# Tuning an antibody Fv against RlpA

The target is the probable endolytic peptidoglycan transglycosylase RlpA from *Actinomadura craniellae*, possibly just one domain of it.

Target sequence: MVAKPRKPPSRYRVVRSGSCRASYYWEAQATASGERFDPNELTAAHRTLPLNSRVRVTNPGNGDSVVVRINDRGPFTGGRCLDLSRAAMSAIGGTSAGVIPVRYQLLGRT

Starting Fv: VH: EVQLQESGAELVRPGTSVKMSCKAAGYSFAFSGIGWVKQRPGHGLEWIGDIFPIDGEANYNEKFKGKATLTADTSSSTAYMQLSSLTSEDSALYYCARALRRSGSPFGYWGQGTLVTVSA VL: DIVMTQSPASLSASVGETVTITCRASENIDKFLTWYQQKQGKSPQLLVYNANLLAEGVPSRFSGSGSGTQFSLKINSLQPEDFGSYYCQHLGINSWTFGTGTKLEIK

This is the structural model for those sequences.
Amino acid sequence: MVAKPRKPPSRYRVVRSGSCRASYYWEAQATASGERFDPNELTAAHRTLPLNSRVRVTNPGNGDSVVVRINDRGPFTGGRCLDLSRAAMSAIGGTSAGVIPVRYQLLGRT
Amino acid sequence: EVQLQESGAELVRPGTSVKMSCKAAGYSFAFSGIGWVKQRPGHGLEWIGDIFPIDGEANYNEKFKGKATLTADTSSSTAYMQLSSLTSEDSALYYCARALRRSGSPFGYWGQGTLVTVSA
Amino acid sequence: DIVMTQSPASLSASVGETVTITCRASENIDKFLTWYQQKQGKSPQLLVYNANLLAEGVPSRFSGSGSGTQFSLKINSLQPEDFGSYYCQHLGINSWTFGTGTKLEIK
């Protein structure tokens, strides 16, 4: 009995999740992945999530989400675990507040 | 361009307090961390703590808890450090420094330092 | 608290020489290690972060390496402007310890 696989729409499964506070940054410099930081790309820094992984970040205050690629390391404070690019933070409505609570989901391919 | 201008030198007596300032320009002050670093001759650099101005969250080196108090005023783009119960061990040059891209990041931009001299 | 120990505490070298400064952490700090340069009478300046990434504007004669507990800063072909003090720093959760410092003097 062979299952009939459907080609799913482009989607991810959640491998790991968590919550913390996120801040953002926009100034150009090299990232931990070696690429040039571009504040208009949907990217983020995290201490331990794999470089080049995809992470869905949700602002629980408004329900907005964005998928970012991890390309950098940090932040190094106990209360924050994500630094988003300006574009990523703007996409979830957090730029005015500057630091917001978020939920995040490490995504893997199905 | 990022600029950090620290307040002028202080000559103070033991047992008093001093409050120094770090006025920022050339970037969005509220959204980048400001750290403070102590330098005494022959003792190198010591991290005192940092503050993230938009939410006022401060983190301290345990050695400086109770000694240093960090605040920030986003309307004037100015960070402050107050040192209390001054002793001769507090005589030092104090730098403010801005995180390169986020709170807890390496210090990419530094002020010129505020010299504090505690003298009986 | 993490202790960051640099060696040597001081060294003398001539323009054109290559020098290496080391920084040892008392426990594993991954690659969360930063290097600063402080010229006499000036504020510190960022040189290297994440152990091996050069800050913007830093000449390629500087290079950082290492992970875990042992790290190095190498300066190829010293220039007159390279003399001064060098500090490593660990960046950990609410623990941003500087190393003991290395003074690099002209011979």

Numbering is sequential along each chain, with no antibody scheme applied. Binder residues carry VH or VL; all others are the target's. Every structure and binding change here is computed, and none has been confirmed by measurement.

The site is mostly loops, plus some neighboring strand. At the start, VH covers Y24, Y25, W26 and V99 and forms salt bridges with R21, E27 and D72, while VL sits against A30, R47, R73, F76 and T77. Each variant is compared with its parent, the best design so far.

## VH F52->I and VH S103->W

Would the Fv be predicted to bind better or worse after these substitutions? Worse, apparently. In the parent, VH F52 rests on S23, R80 and V99, and VH S103 grazes F76. The variant has no reliable docked structure, so its contacts can't tell us why.

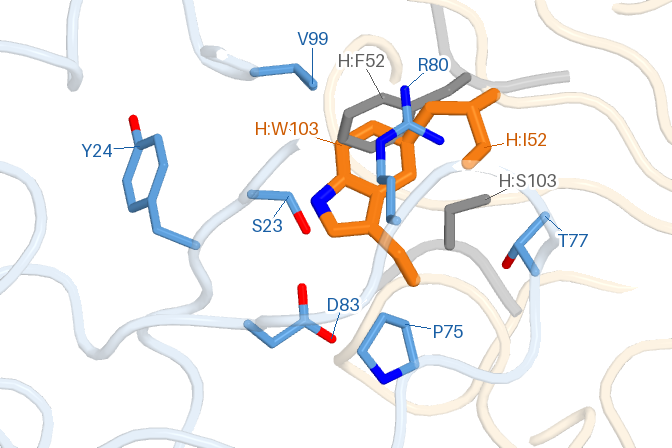
VH S103->W and VH F52->I near S23, R80 and V99, with old side chains gray, new ones orange and target residues blue. Dashes in these pictures mark polar contacts in a single prediction; the text follows the consensus of the predictions, so the two can differ.

## VH S28->D and VL N50->D

Does this pair raise, lower or preserve predicted binding? It preserves it. VH D28 lies against W26, as the serine did. VL N50 only brushed A32 and R73, and its replacement puts a negative charge near the acidic D72, with no evident net cost. The parent stays.

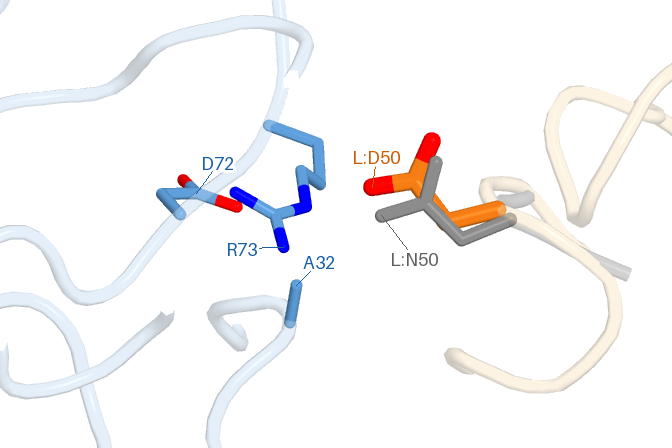
VL N50->D beside A32, D72 and R73.

## VH I54->A and VL N94->T

Is modelled binding impaired by these two? Yes, it is. VH I54 skims A97 and V99, and VL N94 skims F76, T77 and G78. Neither replacement keeps a steady contact. Even light touches may count, though we can't say which loss matters.

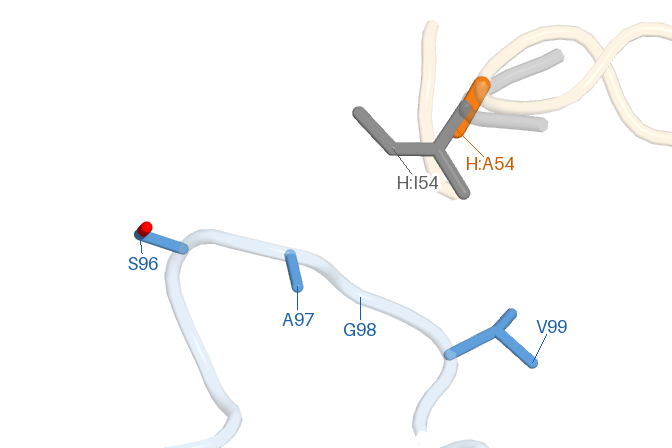
VH I54->A beside A97 and V99.

## VH R102->K and VL N50->Y

Should we expect better or worse binding here? Better. VH K102 gives up the arginine's salt bridge with D72 and leans on Y25. VL Y50 packs against A32 and R73, which asparagine hardly reached; a flat ring suits both a methyl group and arginine's long side chain. VL L53 also settles on A30, and VH S103 gains a backbone hydrogen bond with F76.

Either substitution could be responsible, and both pass into the new parent.

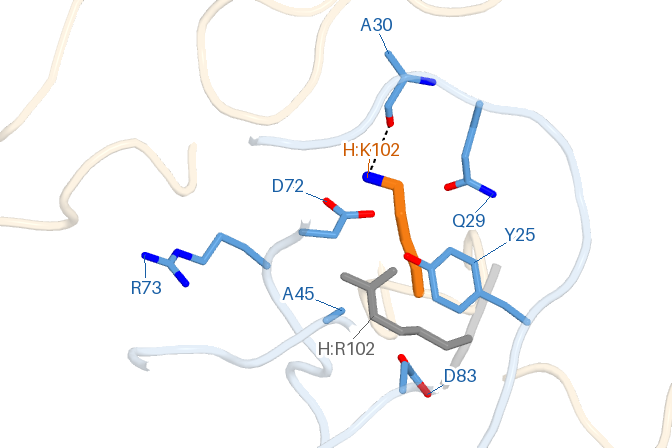
VH R102->K near Y25, D72 and D83.

## VH S32->R

Does arginine here raise, lower or preserve predicted binding? It lowers it. The serine scarcely met W26, whereas arginine packs against it and pairs with E27. But although VL I93 gains contact with F76, both VH S103 and VL W96 lose their hydrogen bonds to that residue's backbone. The local gain seems to cost more elsewhere.

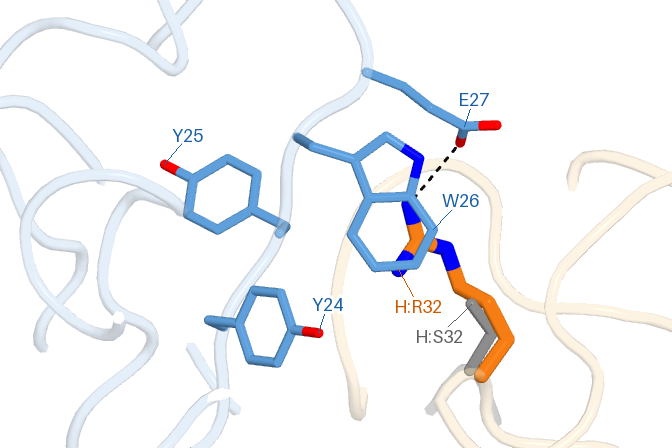
VH S32->R beside W26 and E27.

## VH F31->L and VH S105->N

Is predicted binding impaired by this pair? Yes. VH F31 spans W26 and G98, while leucine reaches only G98. VH N105 does more than the serine, packing on P75 and hydrogen bonding to the F76 backbone.

The Fv also shifts. VH R101 and VH S103 find new hydrogen bonds, but the salt bridge from VH E57 to R21, the packing of VH K102 on Y25 and the bond from VH S103 to F76 disappear. Losing the aromatic contact with W26 is one plausible cause.

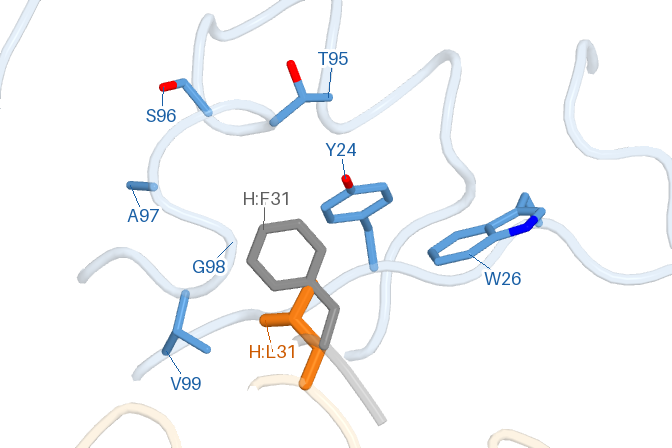
VH F31->L among Y24, W26 and G98.

## VL I93->V

Would valine be expected to bind better or worse? Neither; it should be similar. It keeps isoleucine's contact with R47 and adds T77, while VL W96 leaves T77 and VH S103 loses its backbone bond with F76. That bond alone evidently isn't decisive. The parent is unchanged.

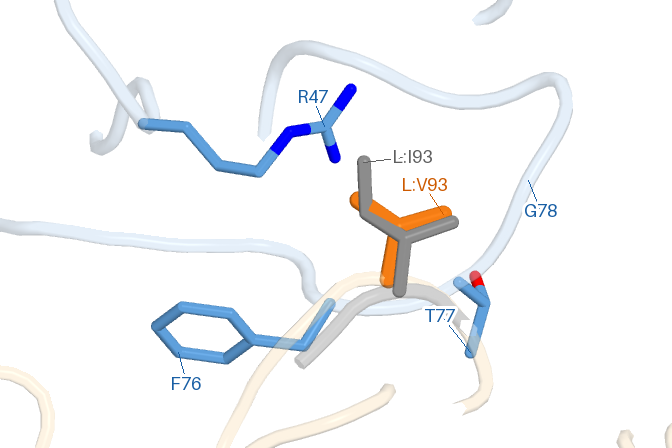
VL I93->V near R47, F76 and T77.

## VL Y50->W

Does the larger ring raise, lower or preserve modelled binding? It lowers it. Tryptophan keeps tyrosine's contacts with A32 and R73 and adds F76. However, VL L53 comes off A30, the salt bridge from VL E56 to R36 breaks, and VH S103 loses its bond with F76. The extra bulk probably displaces its neighbors.

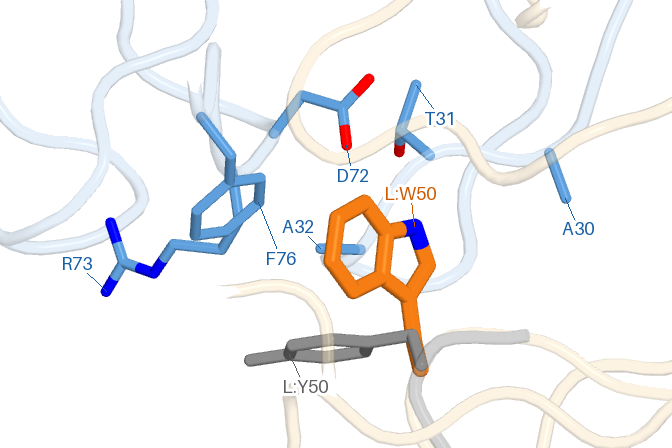
VL Y50->W among A32, R73 and F76.

## VH R98->W

Is binding predicted to suffer? Yes. VH R98, in CDR-H3, forms a salt bridge with E27. Tryptophan has no charge to offer the carboxylate and finds no stable contact in its place. VL L53 also leaves A30, and VH S103 lets go of F76.

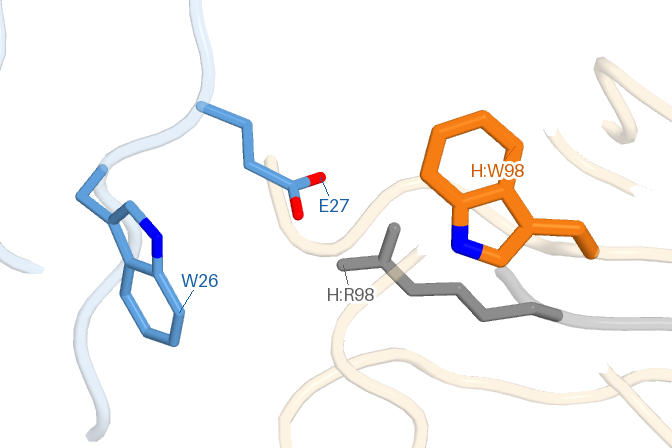
VH R98->W near W26 and E27.

## VL I93->L

Would leucine be predicted to bind better or worse? Better. In the parent, isoleucine packs only on R47, while leucine covers R47, F76 and T77. Next door, VL N94 gains a hydrogen bond to the G78 backbone.

Leucine is the same size as isoleucine but branches farther from the backbone, which may let it fit this loop better than either isoleucine or valine. This variant becomes the parent.

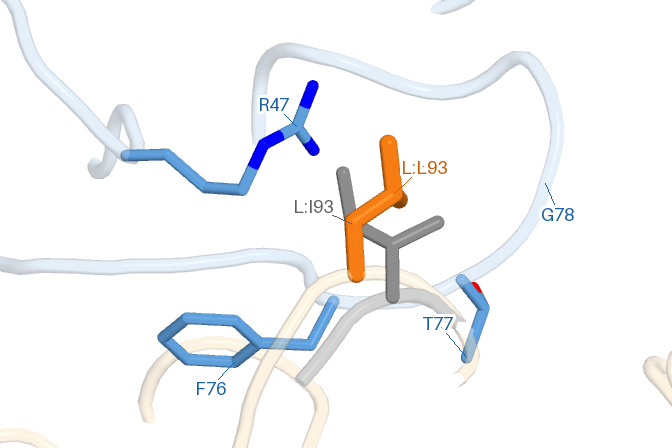
VL I93->L against R47, F76 and T77.

## VH R98->W and VL L91->F

Does this combination raise, lower or preserve predicted binding? It lowers it sharply. The E27 salt bridge goes again, and VL F91 only grazes F76, just as leucine did. VL L93 and VL N94 lose contacts with F76, and VL L53 with A30. The drop exceeds that for VH R98->W alone, hinting that the new ring disturbs CDR-L3, though the parents differ.

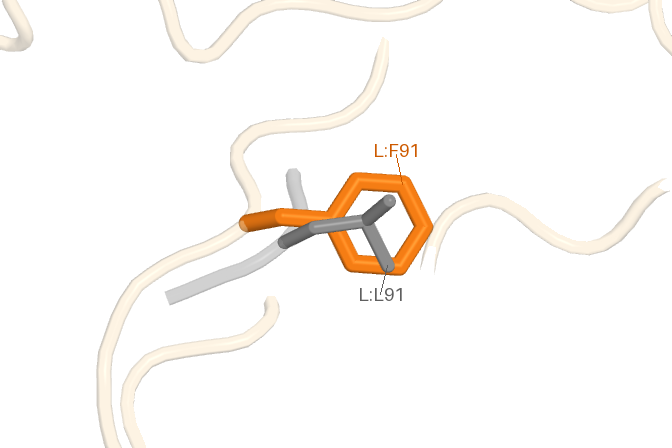
VL L91->F, with no target residue near enough to be drawn.

## VL Y50->M

Is modelled binding impaired by methionine? Yes. It holds R73 but drops A32. VL L53 loses A30 and VL L93 loses F76, although VH F52 picks up S23. A slim, flexible chain appears unable to replace the ring's broad face.

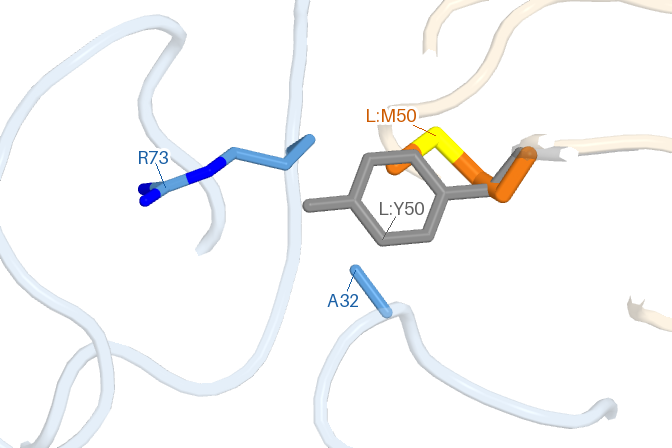
VL Y50->M beside A32 and R73.

## VH F52->M and VH K102->G

Should we expect better or worse binding from these two? Far better. VH M52 keeps phenylalanine's contact with V99 but releases R80. VH K102 was by now only brushing Y25, and glycine lies lightly along S23, Y24, Y25 and R80. Elsewhere, VH F31 gains packing on S96, VH L100 on Q29, and VH N59 hydrogen bonds to T77.

Less bulk and a more flexible CDR-H3 may let VH seat more fully, but the two effects can't be separated. Both substitutions carry forward.

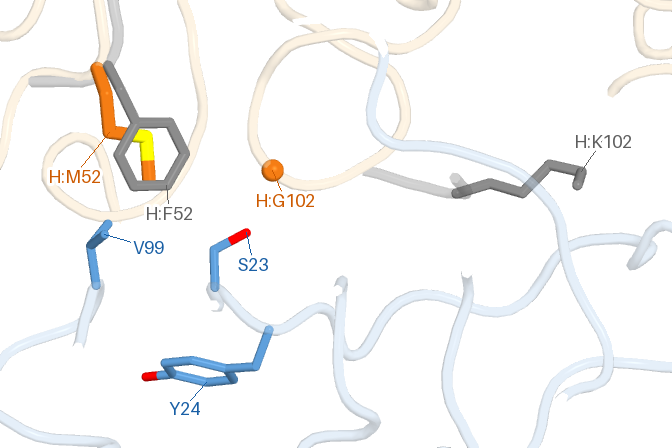
VH K102->G and VH F52->M near S23, Y24 and V99, with the old binder overlaid on the new pose.

## VH M52->F and VH G102->R

Does restoring these starting residues raise, lower or preserve predicted binding? It lowers it greatly. VH F52 adds S23 and R80 to its V99 contact, VH R102 packs on Y25 and D83, and VH R101 meets Q29. The added contacts don't explain the drop, but it agrees with a preference for less bulk at one or both positions.

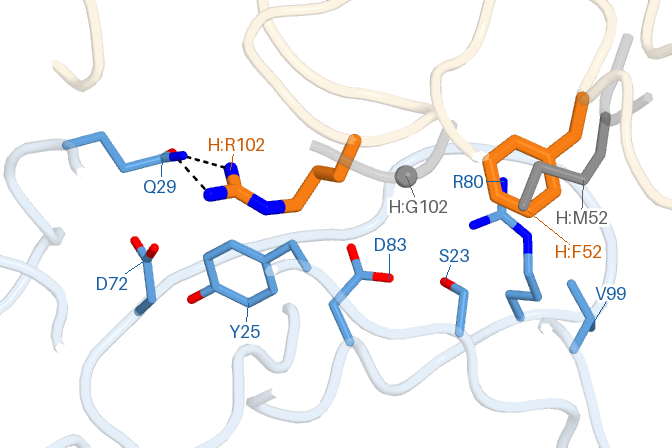
VH G102->R and VH M52->F among S23, Y25, R80, D83 and V99.

## VL Y50->V and VL L53->I

Is predicted binding impaired by this pair? Yes. Valine keeps A32 but loses R73, and VL I53 trades leucine's A30 and T31 for A32. Both now rest on one alanine and cover less of the site. VH F31 also loses S96, and VH L100 loses Q29.

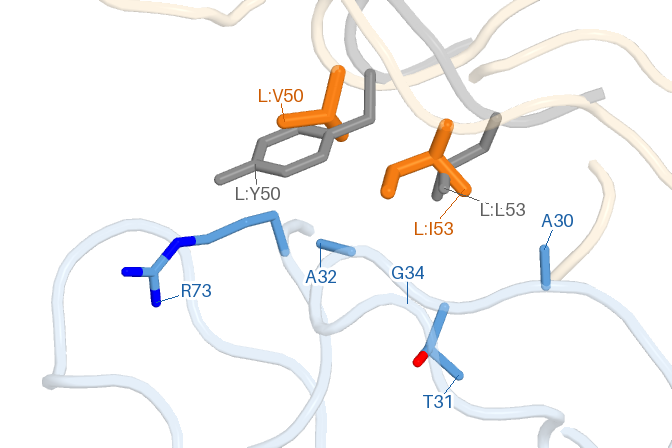
VL L53->I and VL Y50->V near A30, T31, A32 and R73.

## VL Y50->I and VL N94->T

Would these be predicted to bind better or worse? Worse. Isoleucine holds R73 but not A32. In this parent, VL N94 packs on T77 and hydrogen bonds to the backbones of F76 and G78, and threonine sustains none of that. Its branch near the main chain may reshape the loop, though either substitution could explain the decline.

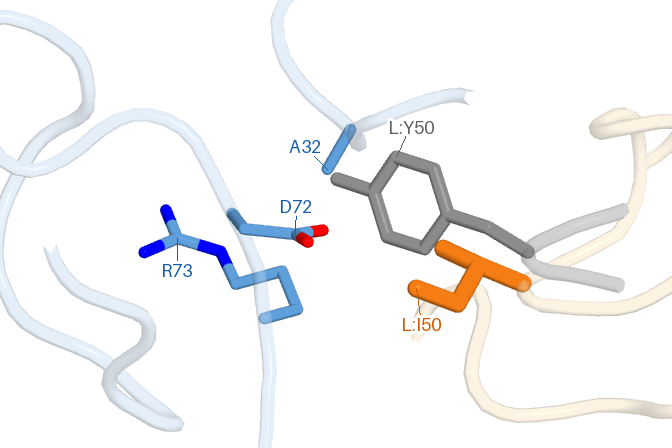
VL Y50->I near A32, D72 and R73.

## VH R98->H and VL G92->F

Does this pair raise, lower or preserve modelled binding? It lowers it substantially. Histidine still touches and hydrogen bonds to E27, but is shorter, mostly neutral and forms no salt bridge. VL G92 skimmed F76, while phenylalanine makes no steady contact. VH N59 loses T77, VH L100 loses Q29, and VH G104 loses its backbone bond with F76. The damage can't be assigned to one substitution.

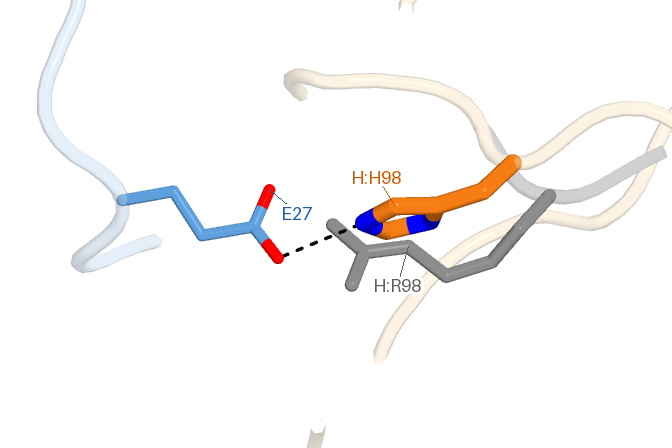
VH R98->H beside E27.

## The resulting design

The best design overall carries VH F52->M, VH R102->G (by way of lysine), VL N50->Y and VL I93->L. Its interface is modelled confidently, and it is predicted to bind far better than the start.

Final Fv: VH: EVQLQESGAELVRPGTSVKMSCKAAGYSFAFSGIGWVKQRPGHGLEWIGDIMPIDGEANYNEKFKGKATLTADTSSSTAYMQLSSLTSEDSALYYCARALRGSGSPFGYWGQGTLVTVSA VL: DIVMTQSPASLSASVGETVTITCRASENIDKFLTWYQQKQGKSPQLLVYYANLLAEGVPSRFSGSGSGTQFSLKINSLQPEDFGSYYCQHLGLNSWTFGTGTKLEIK

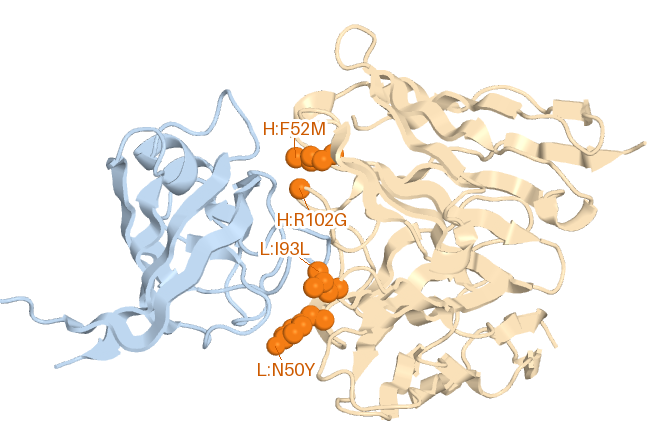
The final complex, with the target pale blue, the Fv pale orange and side chains that differ from the start as orange spheres.

## What this target wants

The predictions favor enclosing the loop around F76, with hydrophobic side chains from VL F32, VL L91, VL L93 and VL W96, and hydrogen bonds to its backbone from VL N94, VL W96 and VH G104. At VL 93, leucine does better than its beta-branched relatives. At VL 50, tyrosine bridges A32 and R73 while leaving VL L53 on A30 and T31.

On the VH side, they favor arginine at VH 98 opposite E27, the ring of VH F31 against W26, and methionine at VH 52 together with glycine at VH 102. In the final model, VH R101 pairs with D72, VH D55 with R21 and VL E56 with R36, though none was varied.

They argue against removing the charge at VH 98, putting tryptophan or an aliphatic residue at VL 50, or adding arginine at VH 32. Threonine at VL 94 and phenylalanine at VL 91 or VL 92 also look unpromising, though each was tried only in pairs. Above all, they caution against gaining one contact at the expense of several others.